Antibody Fv variants against a Mesorhizobium DUF3805 domain-containing protein

The target is a DUF3805 domain-containing protein from Mesorhizobium, possibly just one domain of it: MIVQFHGITFDAPIGWEDVTDDLPGRSPPTLAKASDAGGALQFSIAKYRSGEKPNANFEALRSFMTEFCRNNFIDVERIFTTEFGDVMCVGVSSQTTDQTFSAWYLSDGSDFAFVTYLAQGDEYDLIDEELGEAREIISSISFG

The starting Fv, numbered sequentially along each chain: VH: QVQLQESGPGLVKPSETLSLTCTVSGFSDSDKNVHWVRQAPGKGLEWLGVIRSKGRTKYNTPFTSRLTISVDTSKNQFSLKLSSVTAADTAVYYCARRRILFFEHWGQGTLVTVSS VL: EIVLTQSPDFQSVTPKEKVTITCRASQSISYKLHWYQQKPDQSPKLLIKHAEKLASGIPSRFSGSGSGTDFTLTINSLEAEDAATYYCQQSYKSEYTFGQGTKLEIK

Backbone model:
Amino acid sequence: MIVQFHGITFDAPIGWEDVTDDLPGRSPPTLAKASDAGGALQFSIAKYRSGEKPNANFEALRSFMTEFCRNNFIDVERIFTTEFGDVMCVGVSSQTTDQTFSAWYLSDGSDFAFVTYLAQGDEYDLIDEELGEAREIISSISFG
Amino acid sequence: QVQLQESGPGLVKPSETLSLTCTVSGFSDSDKNVHWVRQAPGKGLEWLGVIRSKGRTKYNTPFTSRLTISVDTSKNQFSLKLSSVTAADTAVYYCARRRILFFEHWGQGTLVTVSS
Amino acid sequence: EIVLTQSPDFQSVTPKEKVTITCRASQSISYKLHWYQQKPDQSPKLLIKHAEKLASGIPSRFSGSGSGTDFTLTINSLEAEDAATYYCQQSYKSEYTFGQGTKLEIK
Repeated sequence: MIVQFHGITFDAPIGWEDVTDDLPGRSPPTLAKASDAGGALQFSIAKYRSGEKPNANFEALRSFMTEFCRNNFIDVERIFTTEFGDVMCVGVSSQTTDQTFSAWYLSDGSDFAFVTYLAQGDEYDLIDEELGEAREIISSISFG
Repeated sequence: QVQLQESGPGLVKPSETLSLTCTVSGFSDSDKNVHWVRQAPGKGLEWLGVIRSKGRTKYNTPFTSRLTISVDTSKNQFSLKLSSVTAADTAVYYCARRRILFFEHWGQGTLVTVSS
Repeated sequence: EIVLTQSPDFQSVTPKEKVTITCRASQSISYKLHWYQQKPDQSPKLLIKHAEKLASGIPSRFSGSGSGTDFTLTINSLEAEDAATYYCQQSYKSEYTFGQGTKLEIK
């Protein structure tokens, strides 16, 4: 299903819902499989409106991700780069015994999204399945 | 609307198996998860376990040797079996649906008494 | 296992008074704490979700606050129908646990 979400558009699998209003009032925009969420996607979206145009490239996105990884003790060698049509993506994944985490910096050159997936627990088959659906969402993001 | 209703025998003898059914309606196919919670008379709430739409289960650690939760998705029926019961298993048994980590919908509960 | 400790266990209160119930977690659970109201011979009813968000249909006299380990349920002008037992529940770990309950009675 095509979803308009806080200034971006993506294709969401069945069961994913905007749950932001169910969370504390300062929570970032949040998407989850509402009936039985293992984890959640959280978004930080920056849209270009005026001033100096950002002209983002892969080097800038990798630099942002590298800083994030260092600040959060994630091995920078896990950082990967890809693209989905005109959308650049720099991502990272990490899994411990009781936490699964992925993050993505995305940009079309002007607009940015930083997206995280975080799940608690050791139900790895369930979480891996949910994370696969999350990656489908990431691959379909459009800044319009 | 989401509705859950517990059913089963109200009396079970010690050492036997407690067997309950939760019948659900108003769920979408992607939303079929059912949790079981019990409450001994005059006591608090105790989470027992969950079964998810693909049949995966998680049980509260003290119950892993005695508890079986199962589902018949074609009938929207969920089952709980607790083996080797004692008087300590006397409780009201609830089934409940989780939404975003909280229990939004509860059945009315069914009292099961374990007595000779 | 995450233990939730509520305080007080029991309180007798006068209508119109402000009531505060606390829930302390044995470890940080972020905002993943929920409050339920249970009246005699009834199922639990969701009251507050995610520490501070009022559930649908719950009167505005109820509020929740807190994060980490210390959480509070507040009833700002107690009504007679608020006589019930209140439970907190954590969803930070997949083995969900409840607090032991706080029983409120009206004088």

All structures and effects on binding described here come from computational predictions, not measurements.

VH Arg56, in CDR-H2, rests against target Asp125 and forms a salt bridge with target Glu129. What does the swap VH R56K do?

Predicted binding is weaker, so the starting design remains the current lead. The lysine only grazes Asp125 and drops the bridge, while target Asp122 trades a salt bridge with VH Lys58 for a hydrogen bond to the VL Ser94 backbone. Positive charge alone apparently cannot replace arginine's broader contact.

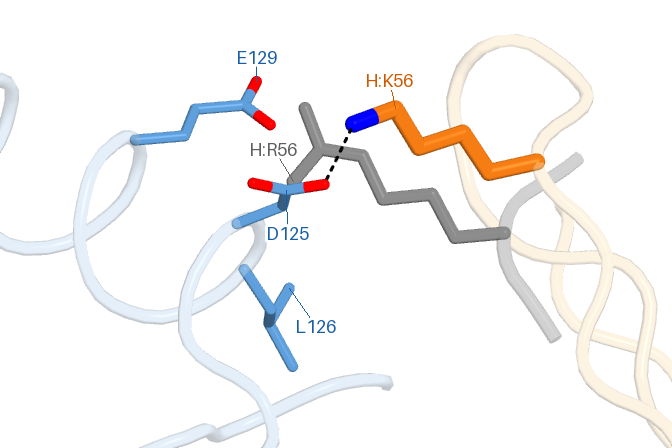
VH R56K beside target Asp125, Leu126 and Glu129, with the old side chain gray, the new one orange and target residues blue. These views use one predicted model apiece and draw its polar contacts as dashes; the text goes by what most predictions agree on, which may be fewer bonds.

VL Tyr92, in CDR-L3, lies against target Gln120. How does VL Y92W fare?

The calculation disfavors it, and the tyrosine stays. Tryptophan touches the same glutamine, so the contacts do not explain the difference.

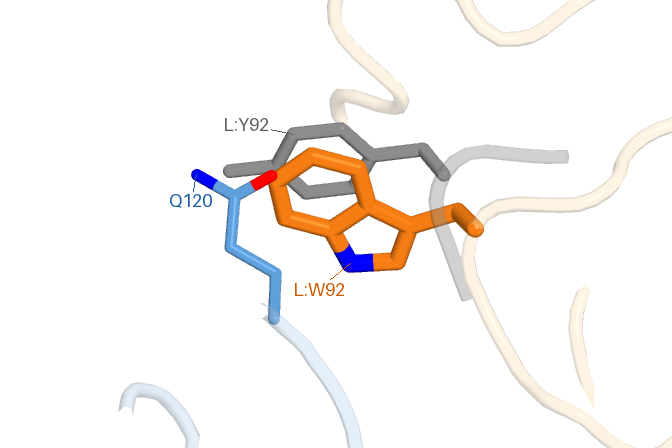
VL Y92W next to target Gln120.

In CDR-H1, VH Asn33 hydrogen-bonds to the backbone of target Ser35 and touches target Asp36. What follows from VH N33Y?

This variant is predicted to bind worse and is set aside. Tyrosine makes no consistent target contact, probably because its long ring cannot place a hydrogen-bonding group where the short amide does.

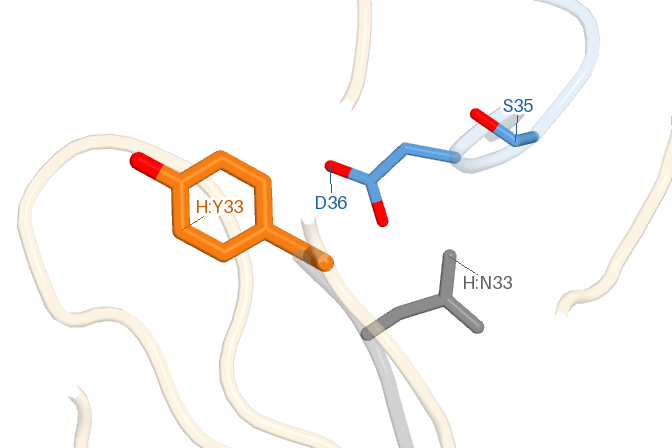
VH N33Y with target Ser35 and Asp36.

VH Ile100, in CDR-H3, contacts target Val19, Asp22 and Ala34, and shares a backbone hydrogen bond with that alanine. What is the effect of VH I100F?

It is expected to enhance affinity, and the variant becomes the current lead. Phenylalanine keeps the backbone bond and the Val19 contact, and shifts its other packing to target Leu23, Ala32 and Ala40. VL Tyr92 also gains a hydrogen bond to target Gln120. The ring likely covers this nonpolar patch more fully than isoleucine can.

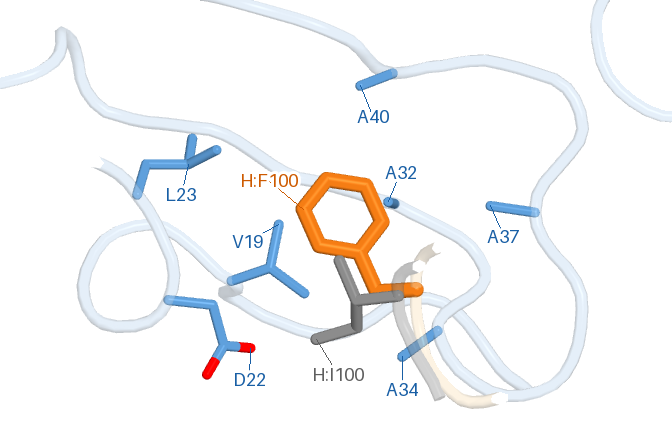
VH I100F among target Val19, Asp22, Leu23, Ala32, Ala34, Ala37 and Ala40.

The framework residue VL Lys49 leans on target Asp22 and forms a salt bridge with it. What happens with VL K49A?

The swap is predicted to diminish binding and is not kept. Alanine has no stable target contact. Also lost are the VH Asn33 contact and VH Arg98 salt bridge with target Asp36, and the VL Tyr92 hydrogen bond. The lysine's charge pair may help seat the whole Fv.

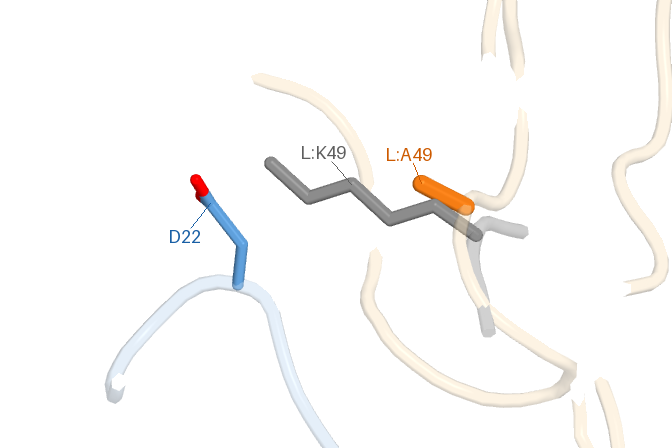
VL K49A near target Asp22.

VH Lys32 sits in CDR-H1 without any persistent target contact. How does VH K32N compare with the current lead?

Predicted binding is about the same, and the current lead stands. Asparagine does not engage the target either, which probably explains the tolerance. The same two contacts with target Asp36 disappear as in the previous variant, suggesting that they contribute little.

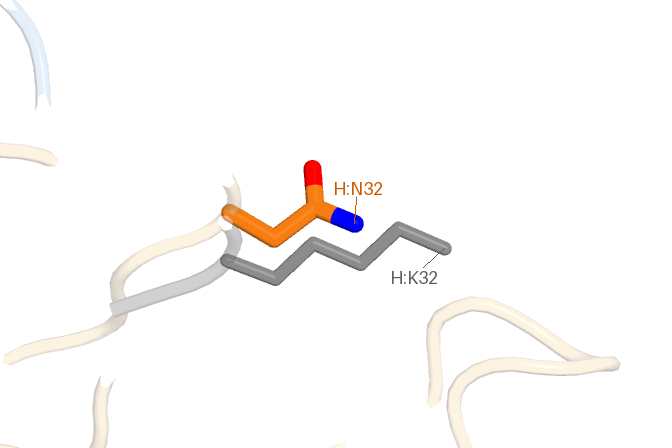
VH K32N, with no target residue close enough to draw.

VH Arg98, in CDR-H3, presses against target Asp36 in a salt bridge and hydrogen-bonds to the backbone of target Ala37. What does VH R98N bring?

Predicted binding is stronger, so the swap joins VH I100F in the current lead. Asparagine only brushes target Ala34 and Ser35, but VH Ser53 now hydrogen-bonds to Asp36 through both backbone and side chain, and VH Arg56 reaches target Leu126. VH Asn33 loses its packing with Asp36, as does VL Ser94 with target Glu123. Removing the bulky arginine may let CDR-H2 settle more snugly.

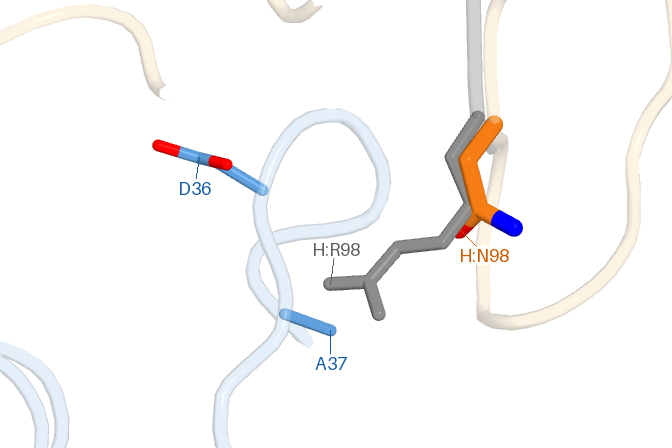
VH R98N beside target Asp36 and Ala37.

VL His50, in CDR-L2, contacts target Asp22 and Leu23, while VL Ser94, in CDR-L3, skims target Glu123. How does VL H50V/S94K turn out?

It is predicted to bind far worse, and neither swap is kept. Valine retains both neighbors and adds target Pro24, and the lysine lies against Glu123. Although some contacts appear elsewhere, VH Phe100 and VL Lys49 both stop packing against Asp22. Losing a polar ring beside that acid or crowding VL position 94 could be responsible, but the pair cannot be separated.

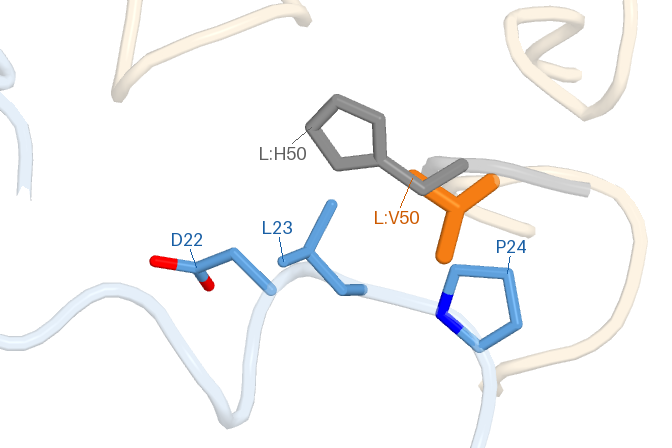
VL H50V with target Asp22, Leu23 and Pro24.

VH Arg56 now touches target Asp125 and Leu126 and bridges to target Glu129, while VL Ser94 just reaches target Glu123. What comes of VH R56M/VL S94Y?

The calculation strongly disfavors the pair, leaving the current lead in place. Methionine holds only Asp125, and tyrosine rests on Glu123. VH Arg52 loses its salt bridge to Glu123, and VH Lys58 switches its own there from target Asp122. This disturbed charge network is a plausible cause, though neither swap can be singled out.

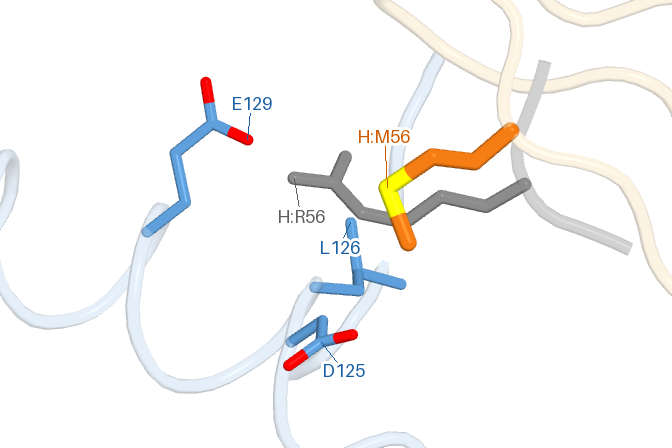
VH R56M near target Asp125, Leu126 and Glu129.

VH Arg99, in CDR-H3, forms salt bridges with target Glu17 and Asp22 and touches target Ala34. VL Lys53, in CDR-L2, lies along target Asp22, Leu23 and Pro24. What does VH R99W/VL K53Y do?

Predicted binding is much weaker, and both swaps are dropped. The complex cannot be modelled reliably, so there are no new contacts to read. Removing two positive charges beside an acidic surface is a likely reason.

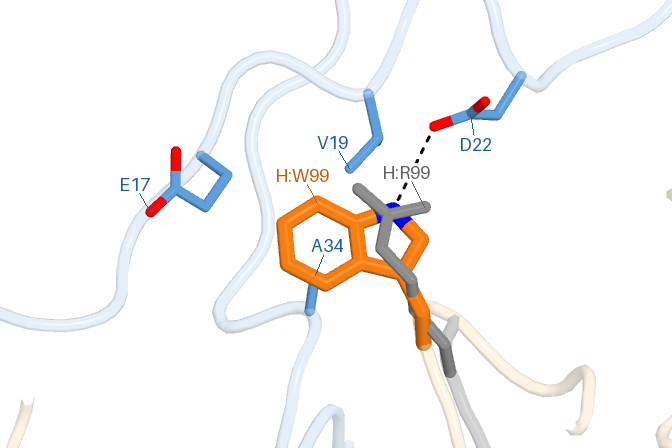
VH R99W with target Glu17, Val19, Asp22 and Ala34.

In the current lead, VH Phe100 nestles among target Val19, Asp22, Leu23, Ala32 and Ala34. How does VH F100H fare?

It is expected to reduce affinity, so phenylalanine stays. Histidine keeps Val19 and Ala34, including the backbone bond, and adds target Glu17, but gives up the other three. Target Asp36 also loses its bridge to VH Arg52 and its bond to the VH Ser53 backbone. A smaller, more polar ring seems less suited to this hydrophobic patch.

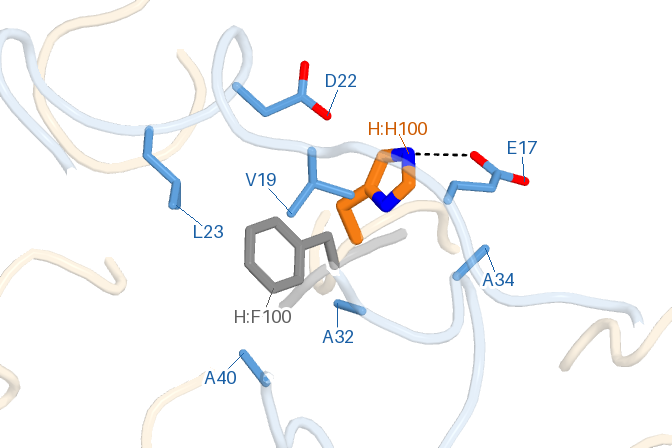
VH F100H among target Glu17, Val19, Asp22, Leu23, Ala32, Ala34 and Ala40.

VH Asp31, in CDR-H1, touches target Ser35, and VL Tyr31, in CDR-L1, covers target Leu23 and Pro24. What is the result of VH D31T/VL Y31F?

Predicted affinity hardly changes, and the pair is not adopted. Threonine makes no lasting contact, phenylalanine retains only Pro24, and VH Lys58 stops packing against target Glu123. Unless the swaps offset each other, neither the carboxylate nor the tyrosine hydroxyl appears essential.

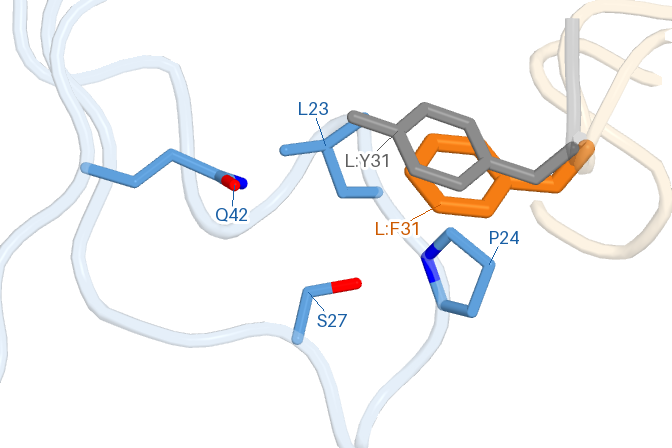
VL Y31F near target Leu23, Pro24, Ser27 and Gln42.

With VH Arg56 lying across target Asp125 and Leu126 and paired with target Glu129, what happens with VH R56F?

The variant is predicted to bind about as well, and the current lead keeps its arginine. Phenylalanine loses the salt bridge but preserves both packing contacts. Since lysine, in the starting design, and methionine, in a pair, each make less contact than the arginine they replace, a broad, flat group may matter more here than charge.

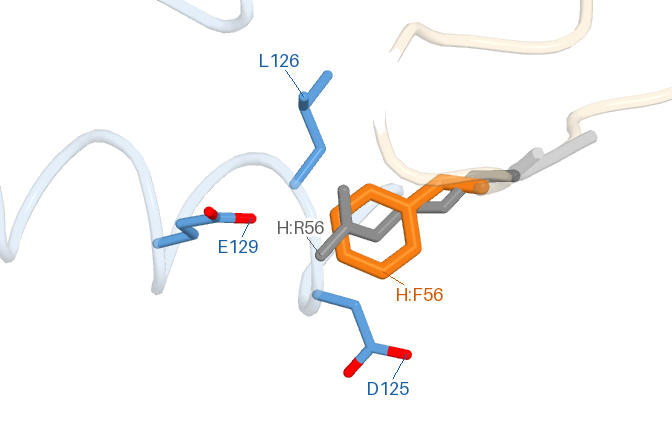
VH R56F beside target Asp125, Leu126 and Glu129.

VH Arg99 bridges target Glu17 and Asp22 while resting on target Ala34. What does VH R99M do?

It is predicted to diminish binding sharply and is discarded. No dependable placement of the Fv emerges. Methionine is long and flexible but uncharged, so this single swap points to arginine's two salt bridges as an anchor, consistent with the earlier tryptophan variant.

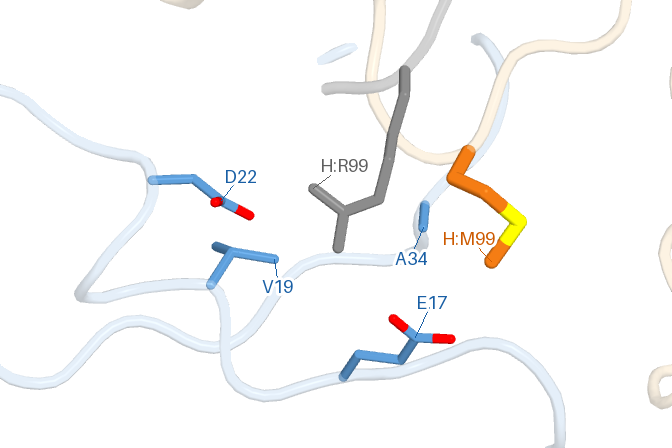
VH R99M with target Glu17, Val19, Asp22 and Ala34.

VH Asp31 contacts target Ser35, and VH Leu101, in CDR-H3, scarcely meets target Ala37. How does VH D31L/L101H compare?

The pair is predicted to boost binding and enters the current lead. The new leucine maintains the Ser35 contact, and histidine settles against Ala37. VH Phe100 regains target Ala40, and VL His50 exchanges packing against target Asp22 for a hydrogen bond to its backbone. A closer CDR-H3 fit or one less negative charge facing an acidic target may help, but neither swap is tested alone.

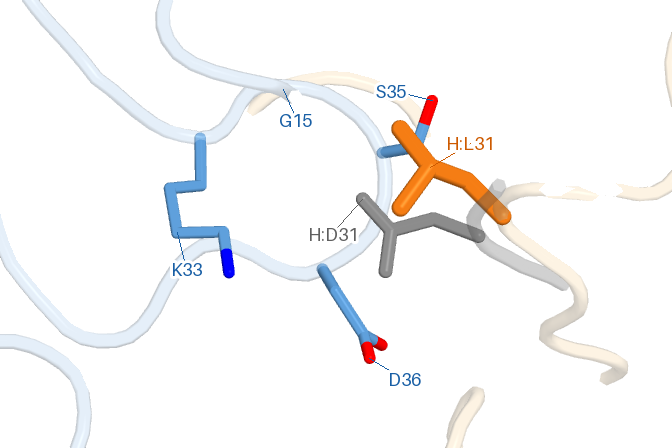
VH D31L near target Gly15, Lys33, Ser35 and Asp36.

The best design overall carries VH D31L/R98N/I100F/L101H with VL unchanged. It is predicted to bind far better than the starting Fv, and its interface is modelled with confidence.

Its sequence: VH: QVQLQESGPGLVKPSETLSLTCTVSGFSDSLKNVHWVRQAPGKGLEWLGVIRSKGRTKYNTPFTSRLTISVDTSKNQFSLKLSSVTAADTAVYYCARNRFHFFEHWGQGTLVTVSS VL: EIVLTQSPDFQSVTPKEKVTITCRASQSISYKLHWYQQKPDQSPKLLIKHAEKLASGIPSRFSGSGSGTDFTLTINSLEAEDAATYYCQQSYKSEYTFGQGTKLEIK

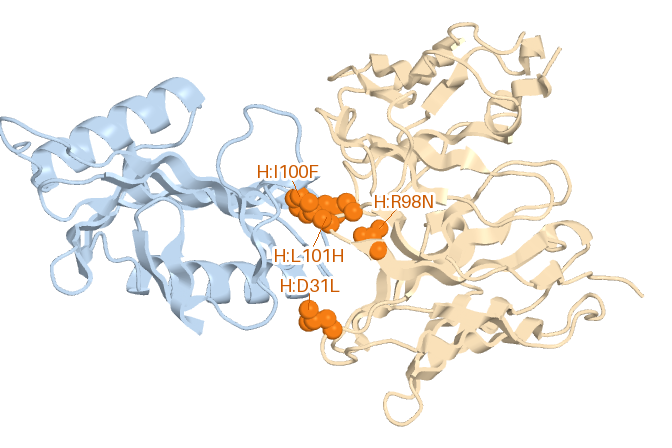
The whole final complex, with the target pale blue, the binder pale orange and side chains that differ from the start as orange spheres.

The predictions favor a binder that meets this target's acids with well-placed positive charges and covers its nonpolar patch with a ring. CDR-H3 supplies both: VH Arg99 pairs with target Glu17 and Asp22, and VH Phe100 covers target Val19, Leu23, Ala32 and Ala40. The smaller, neutral asparagine is preferred to arginine at VH 98, and VH Leu31 and His101 are favored together.

Around that core, the predictions support keeping the short amide of VH Asn33 at target Ser35, VL Lys49 at target Asp22, and VL Tyr92 at target Gln120. VH Arg52, Lys54 and Lys58 form further salt bridges, though none is varied, and VH 56 accepts arginine or phenylalanine.

The calculation most clearly disfavors hydrophobic replacements for VH Arg99 and the two pairs that enlarge VL Ser94, where the partner swaps may carry some or all of the blame. It also argues against histidine at VH 100, tyrosine at VH 33, lysine at VH 56, alanine at VL 49 and tryptophan at VL 92.